Shaping a nanobody against a Cytophagales YdeI/OmpD-associated protein

The surface this nanobody covers is mostly polar: a loop rich in serine and threonine, a second loop bearing a glutamate, and the acidic start of a helix. It belongs to a Cytophagales protein annotated as bacteriocin-protection, YdeI or OmpD-associated. All structures and binding changes here come from computer prediction, with nothing measured at the bench.

Target sequence: MHTFQIKTYREGFTSSKPHFFILSKGLNAGKPLETPCPNCFAITTESEEARNFYFWLSYGLWQAQAFTPHLTGSVVPFIRIGDARAVLLAGQEKAMKDRRKYLKSLALLQDFEQKAKILQKQVELVKQVKRAIMFQILLE

Starting nanobody: EVQLVESGGGLVQAGESLRLSCAASGSIFSSADFGWYRQPPGKQREGVAAISSGGNTDYAESVKGRFAISKANAKNTVYLQMNSLRPEDTAVYYCKVASLYFSYWGQGTQVTVSS

Folding the sequences together gives this model.
């Protein structure tokens, strides 16, 4: 069974262990990141396999809005580290209870994530073309 | 898109040294975090050394005092100096770069340490 450590990110954080980050503030609290930002938690693991398990678990939990009920504060909502840890532990327990269904759902999520990346690239290309068309006639 | 190319692997005797290089393409080098990882035969990939964009380093306990990670920003290259090599250091070594939303791996370079 995989394990993880979770800590509040501090500037200067560096780890030789496999790691990633999750946002701690805003409506996207719990969304995993590859590099840190000022408002995040660092998650470290003992192996790259474990890191990838928790990365995708966090992504799935974030997609399912599992972190949202734990948001606190009135102006910029945030999640406390203990609650973020509890969400991850509960999600891991659920994933292990019906591992076959979880892995199938995760594969579908990853497939749709890949499709979303392709579509996002197409949208950005269209935006660039639209900008170039009007630049040529109005500003060049 | 970032491309990473590792080099410097090979076959060496125990006690010898090697220096691995990881050349990174693209404009994100100075703002990125880098790490060296290794996969020993029959084992999972494990972390070896890390260097943050700010220059802070960290090492696996098994390599502290023997390995040193460094950056050459002018060459867009990260190095791993490996001294006092042991047979247990035999692995495929990988460079990883992380930027805000993306991470990229090199293809790996084989290091073999014979006794």

Residues are numbered sequentially along each chain, not by an antibody scheme. At the start, the nanobody's CDR2 loop meets target Gly12 and Thr14 to Ser16, its CDR3 loop lies along target Leu33 to Thr35, and its framework contacts target Pro18 and Ser47 to Glu49. Every mutation is in the nanobody, and each variant is made from and compared with the incumbent, the best design so far.

What happens with alanine in place of Asp33 and tyrosine in place of Ser99? Asp33, in CDR1, grazes target Thr35 and Pro36, while Ser99, in CDR3, grazes target Glu34 and Thr35. Predicted affinity falls, and the starting design stays. The variant has no reliable pose, so its contacts cannot explain the loss.

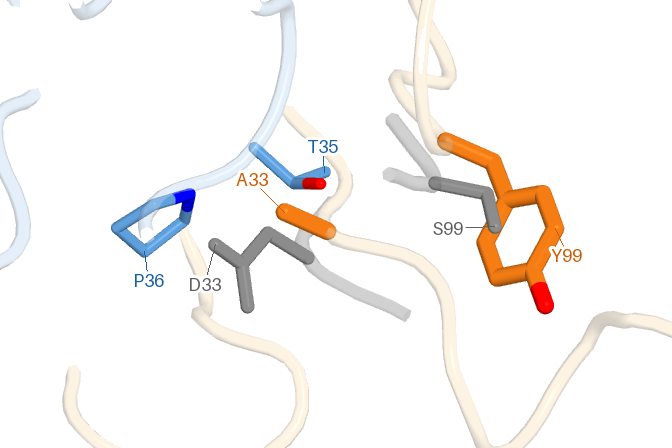
Tyrosine in place of Ser99 and alanine in place of Asp33 near target Thr35 and Pro36, with old side chains gray, new ones orange and target residues blue. Dashes in these pictures mark polar contacts in a single prediction; a bond that most other predictions lack is treated as absent in the text.

What about aspartate in place of Lys96 and tryptophan in place of Tyr101? In CDR3, Lys96 sits near the like charge of target Arg51, and Tyr101 rests against target Leu33. The modelled interface deteriorates, and both mutations are dropped. No dependable pose emerges: removing an apparent repulsion is not enough, at least alongside the larger ring.

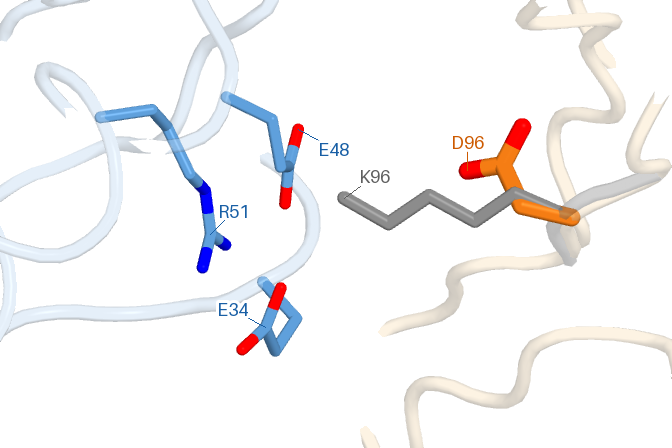
Aspartate in place of Lys96, overlaid on the earlier pose, with target Glu34, Glu48 and Arg51.

How does CDR2 take glycine in place of Ser52 and glutamine in place of Tyr59? Ser52 brushes target Thr14, and the backbone of Tyr59 hydrogen-bonds to target Ser16. The modelled interface improves, making this the incumbent. Gly52 still brushes Thr14, Gln59 only skims Ser16, and nanobody Asn56 stops packing against target Gly12. These lighter contacts do not explain the gain, though glycine may let the loop settle more comfortably.

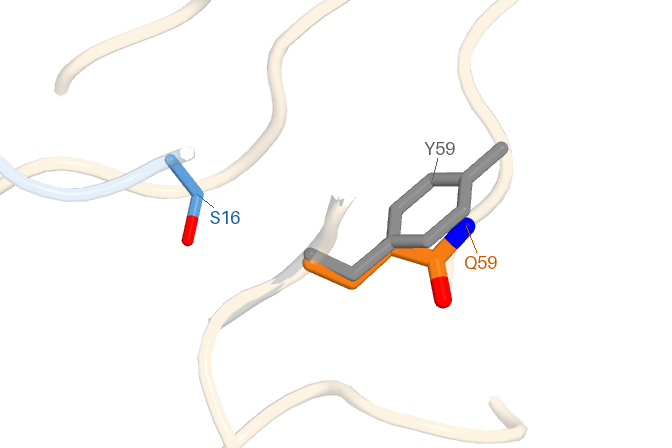
Glutamine in place of Tyr59, beside target Ser16.

What follows from leucine in place of Gly52 and aspartate in place of Ser103? Gly52 lightly touches target Thr14, and Ser103, in CDR3, lies against target Glu34. Predicted affinity falls steeply, so the incumbent stands. There is no trustworthy pose. Leucine may crowd CDR2, aspartate may repel Glu34, or both.

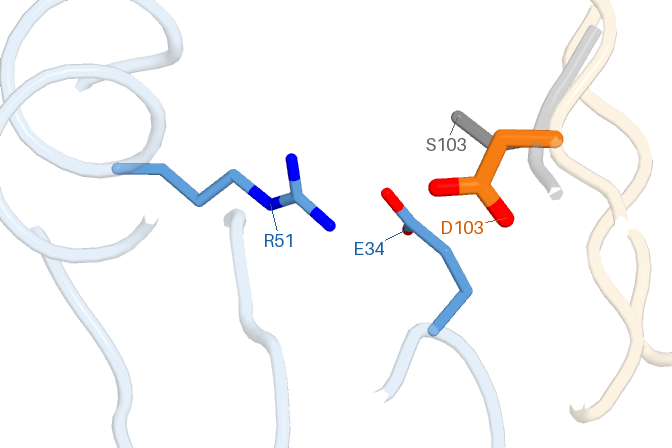
Aspartate in place of Ser103, overlaid on the earlier pose, with target Glu34 and Arg51.

What does lysine in place of Leu100 do alone? This CDR3 leucine uses its backbone to hydrogen-bond with target Glu34 and Thr35. Predicted affinity rises, and the lysine is carried forward. Only the backbone bond to Glu34 remains. No salt bridge appears, but a positive side chain plausibly suits this acidic neighborhood better than a greasy one.

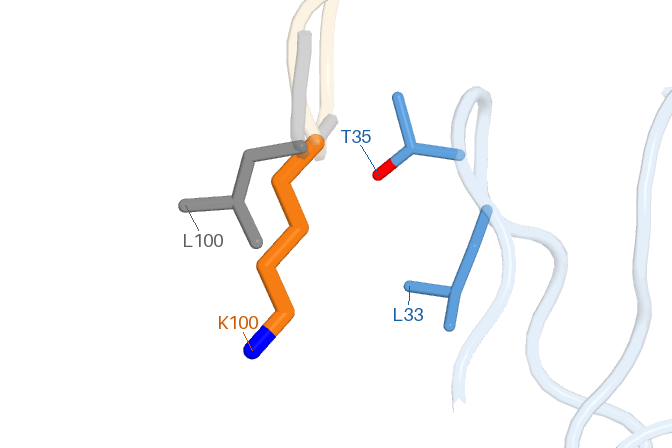
Lysine in place of Leu100, near target Leu33 and Thr35.

How about glutamine in place of Lys96 and histidine in place of Phe102? Lys96, still close to target Arg51, now forms a salt bridge with target Glu48, while Phe102 just reaches target Glu34 and Lys117. The modelled interface deteriorates badly, and neither mutation is kept. The variant cannot be placed with confidence. Losing the salt bridge is a likely cause, although histidine may contribute.

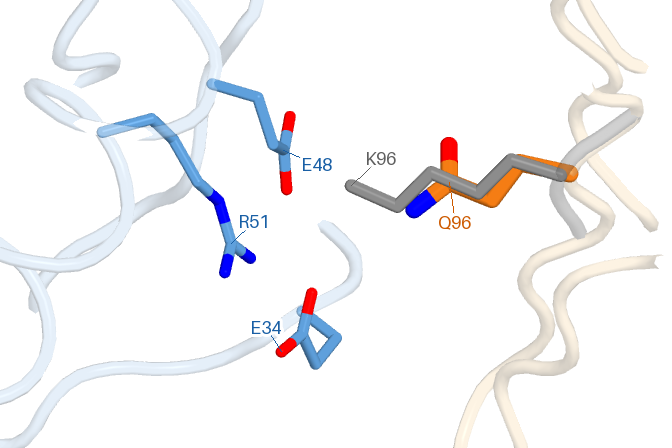
Glutamine in place of Lys96, overlaid on the earlier pose, with target Glu34, Glu48 and Arg51.

What comes of glutamine in place of Asp58 and arginine in place of Ser99? Asp58, in CDR2, nestles against target Thr14, Ser15 and Ser16, hydrogen-bonding to both the backbone and side chain of Ser16. Ser99 skims target Glu34 and Thr35. A large fall in predicted affinity leaves the incumbent unchanged. No reliable pose results, perhaps because the longer, neutral glutamine cannot reproduce aspartate's bonds.

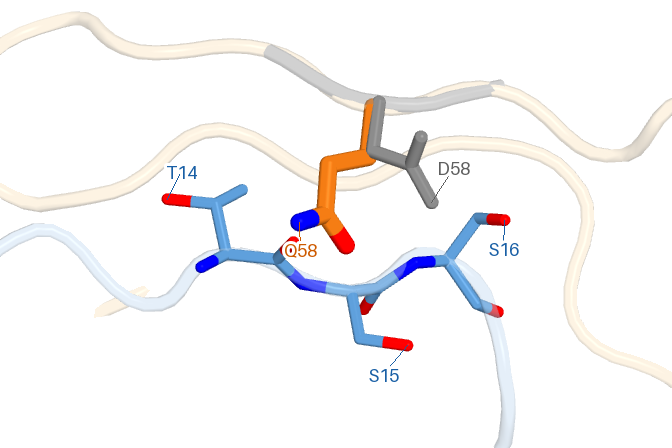
Glutamine in place of Asp58, overlaid on the earlier pose, with target Thr14, Ser15 and Ser16.

And glutamate in place of Asp58, with leucine in place of Gly52? Both old residues face the target's Thr14 to Ser16 stretch, the aspartate closely and the glycine faintly. Predicted affinity falls sharply, and the pair is discarded. The pose is again uncertain. Glutamate keeps the charge but may overreach, and leucine, now present in two heavy losses, could equally be responsible.

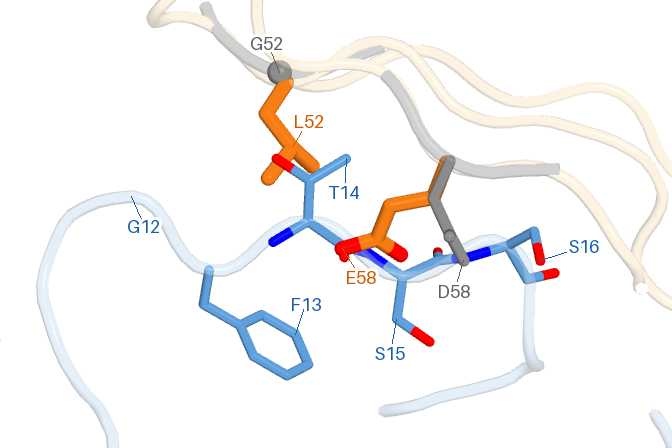
Glutamate in place of Asp58 and leucine in place of Gly52, with target Gly12 through Ser16.

How does CDR3 respond to histidine in place of Tyr101 and methionine in place of Phe102? Tyr101 leans on target Leu33, and Phe102 grazes target Glu34 and Lys117. The modelled interface improves, and this variant becomes the incumbent. Each new residue merely brushes Glu34, so the contacts offer no clear reason. The two large aromatic rings appear dispensable.

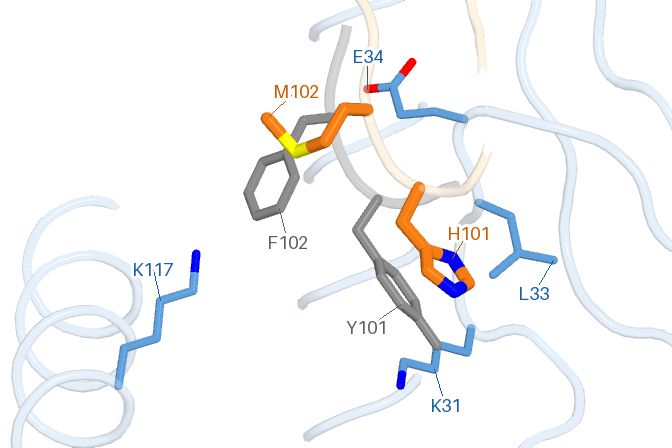
Histidine in place of Tyr101 and methionine in place of Phe102, with target Lys31, Leu33, Glu34 and Lys117.

What is the effect of serine in place of Ala98? This CDR3 alanine has glancing contact with target Glu34 and Thr35. Predicted affinity holds about level, and the incumbent keeps its alanine. Serine makes the same faint contacts, suggesting that its hydroxyl finds no useful partner.

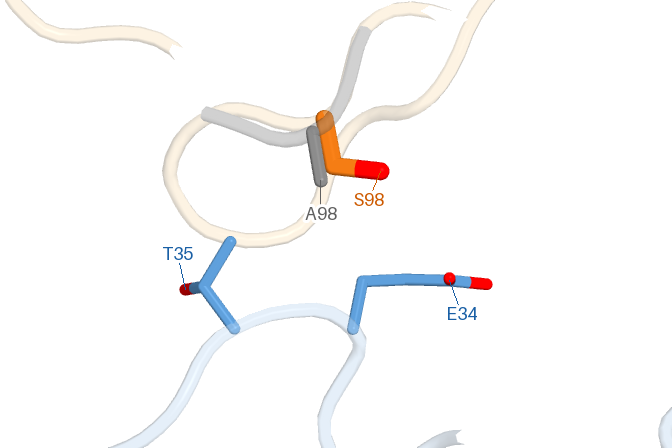
Serine in place of Ala98, beside target Glu34 and Thr35.

What about serine in place of Gly52 and arginine in place of Lys100? Gly52 skims target Thr14, and the backbone of Lys100 now hydrogen-bonds to target Thr35. The modelled interface deteriorates, so neither is adopted. Both contacts survive, leaving the cause unclear. Since arginine preserves the charge, a preference for glycine at position 52 is one reasonable reading.

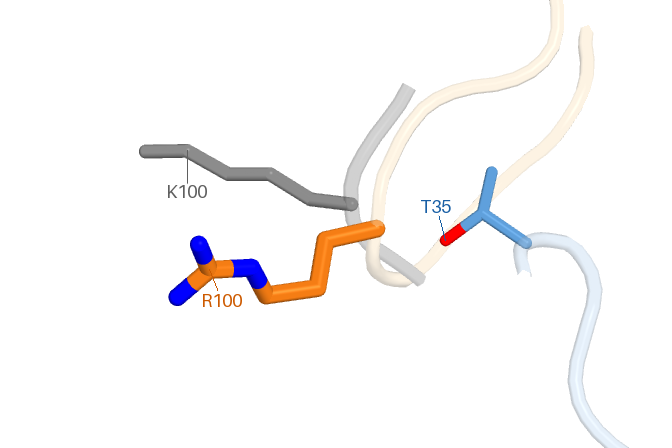
Arginine in place of Lys100, beside target Thr35.

Where do histidine in place of Lys100 and tyrosine in place of Ser103 lead? Lys100 has its backbone bond to target Thr35, and Ser103 by now only brushes target Glu34. Predicted affinity falls, and the incumbent remains. His100 keeps the bond, while Tyr103 presses against target Glu34 and Arg51. The ring may be too bulky for that charged patch, or the loop may miss its positive charge.

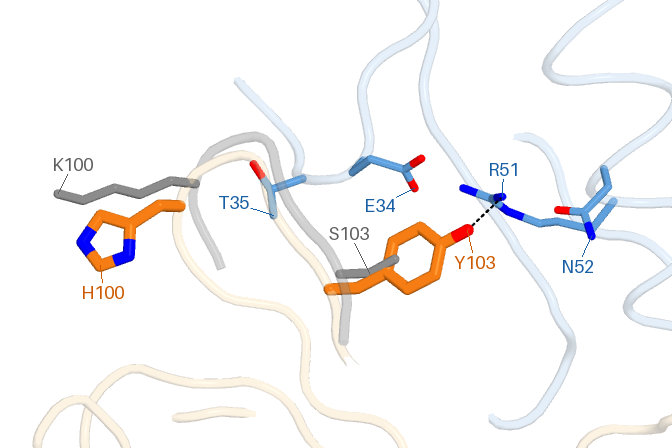
Tyrosine in place of Ser103 and histidine in place of Lys100, with target Glu34, Thr35, Arg51 and Asn52.

What happens with lysine in place of Ser99 and serine in place of Lys100? Both old residues meet target Thr35, the serine faintly and the lysine through a backbone hydrogen bond. Predicted affinity rises, and both mutations pass into the incumbent. Each new residue only grazes Thr35, so direct contacts do not account for it. The swap may position the positive charge more favorably.

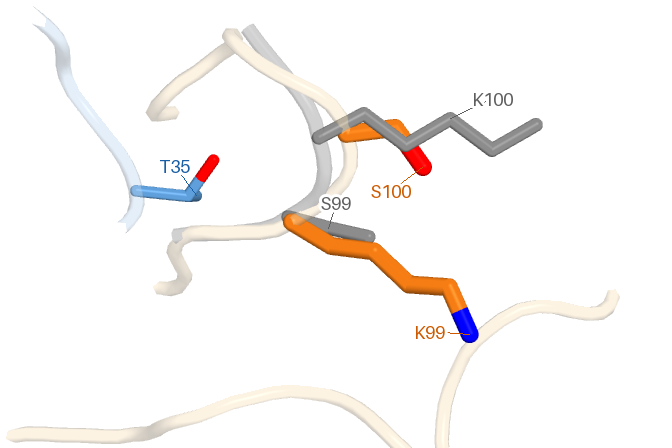
Lysine in place of Ser99 and serine in place of Lys100, beside target Thr35.

How do phenylalanine in place of Ile51 and threonine in place of Lys99 fare? Ile51, in CDR2, just reaches target Thr14, as Lys99 does target Thr35. The modelled interface deteriorates, and the variant is set aside. Phe51 has no consistent target contact, and Thr99 skims target Glu34 and Thr35. The lost charge or added bulk in CDR2 could be the cause.

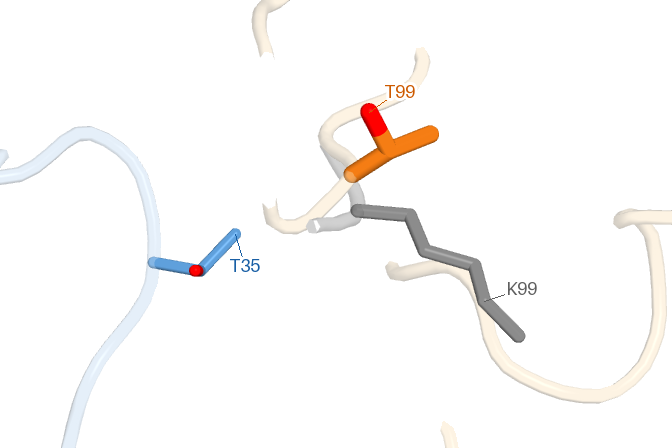
Threonine in place of Lys99, beside target Thr35.

What results from isoleucine in place of both Ala50 and Asn56? In CDR2, Ala50 lightly touches target Thr14 to Ser16, and Asn56 hydrogen-bonds to the backbone of target Gly12. Predicted affinity falls a long way, and the incumbent is retained. No convincing pose is found. Isoleucine's side chain cannot make asparagine's bond, and at position 50 it may crowd the polar target loop.

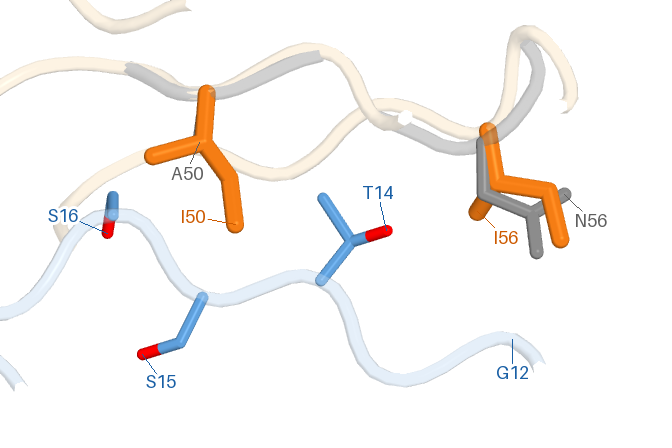
Isoleucine in place of Ala50 and Asn56, overlaid on the earlier pose, with target Gly12, Thr14, Ser15 and Ser16.

The best design overall carries Gly52, Gln59, Lys99, Ser100, His101 and Met102. Its interface is modelled with confidence, and its predicted affinity is far above that of the start.

Final nanobody: EVQLVESGGGLVQAGESLRLSCAASGSIFSSADFGWYRQPPGKQREGVAAIGSGGNTDQAESVKGRFAISKANAKNTVYLQMNSLRPEDTAVYYCKVAKSHMSYWGQGTQVTVSS

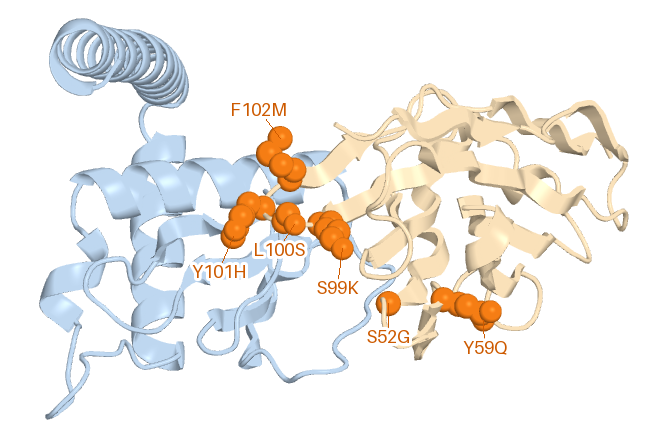
The final complex, with the target pale blue, the nanobody pale orange and side chains that differ from the start as orange spheres.

What, then, does this target want from a binder? The predictions favor a close, polar fit in CDR2, with nanobody Asp58 and the backbone of Ala60 bonding to target Ser16, Asn56 bonding to target Gly12, and small residues at positions 50 and 52. The framework, never varied, carries much of the rest: Tyr37 rests on target Pro18, Gln44 bonds to target Ser47 and Glu49, and Arg45 and Trp105 lie against target Glu48.

In CDR3, they favor Lys96 paired with target Glu48, a small Ser103 bonding to target Glu34, the backbone of His101 bonding to target Thr35, and a lysine at 99 or 100. They disfavor added hydrophobic bulk in CDR2, replacing Asp58 or Lys96, and an acidic or large residue at 103, though each of these cautions rests on paired mutations. The predicted gains come from residues at the margins of the contact, with the main polar side chains left intact.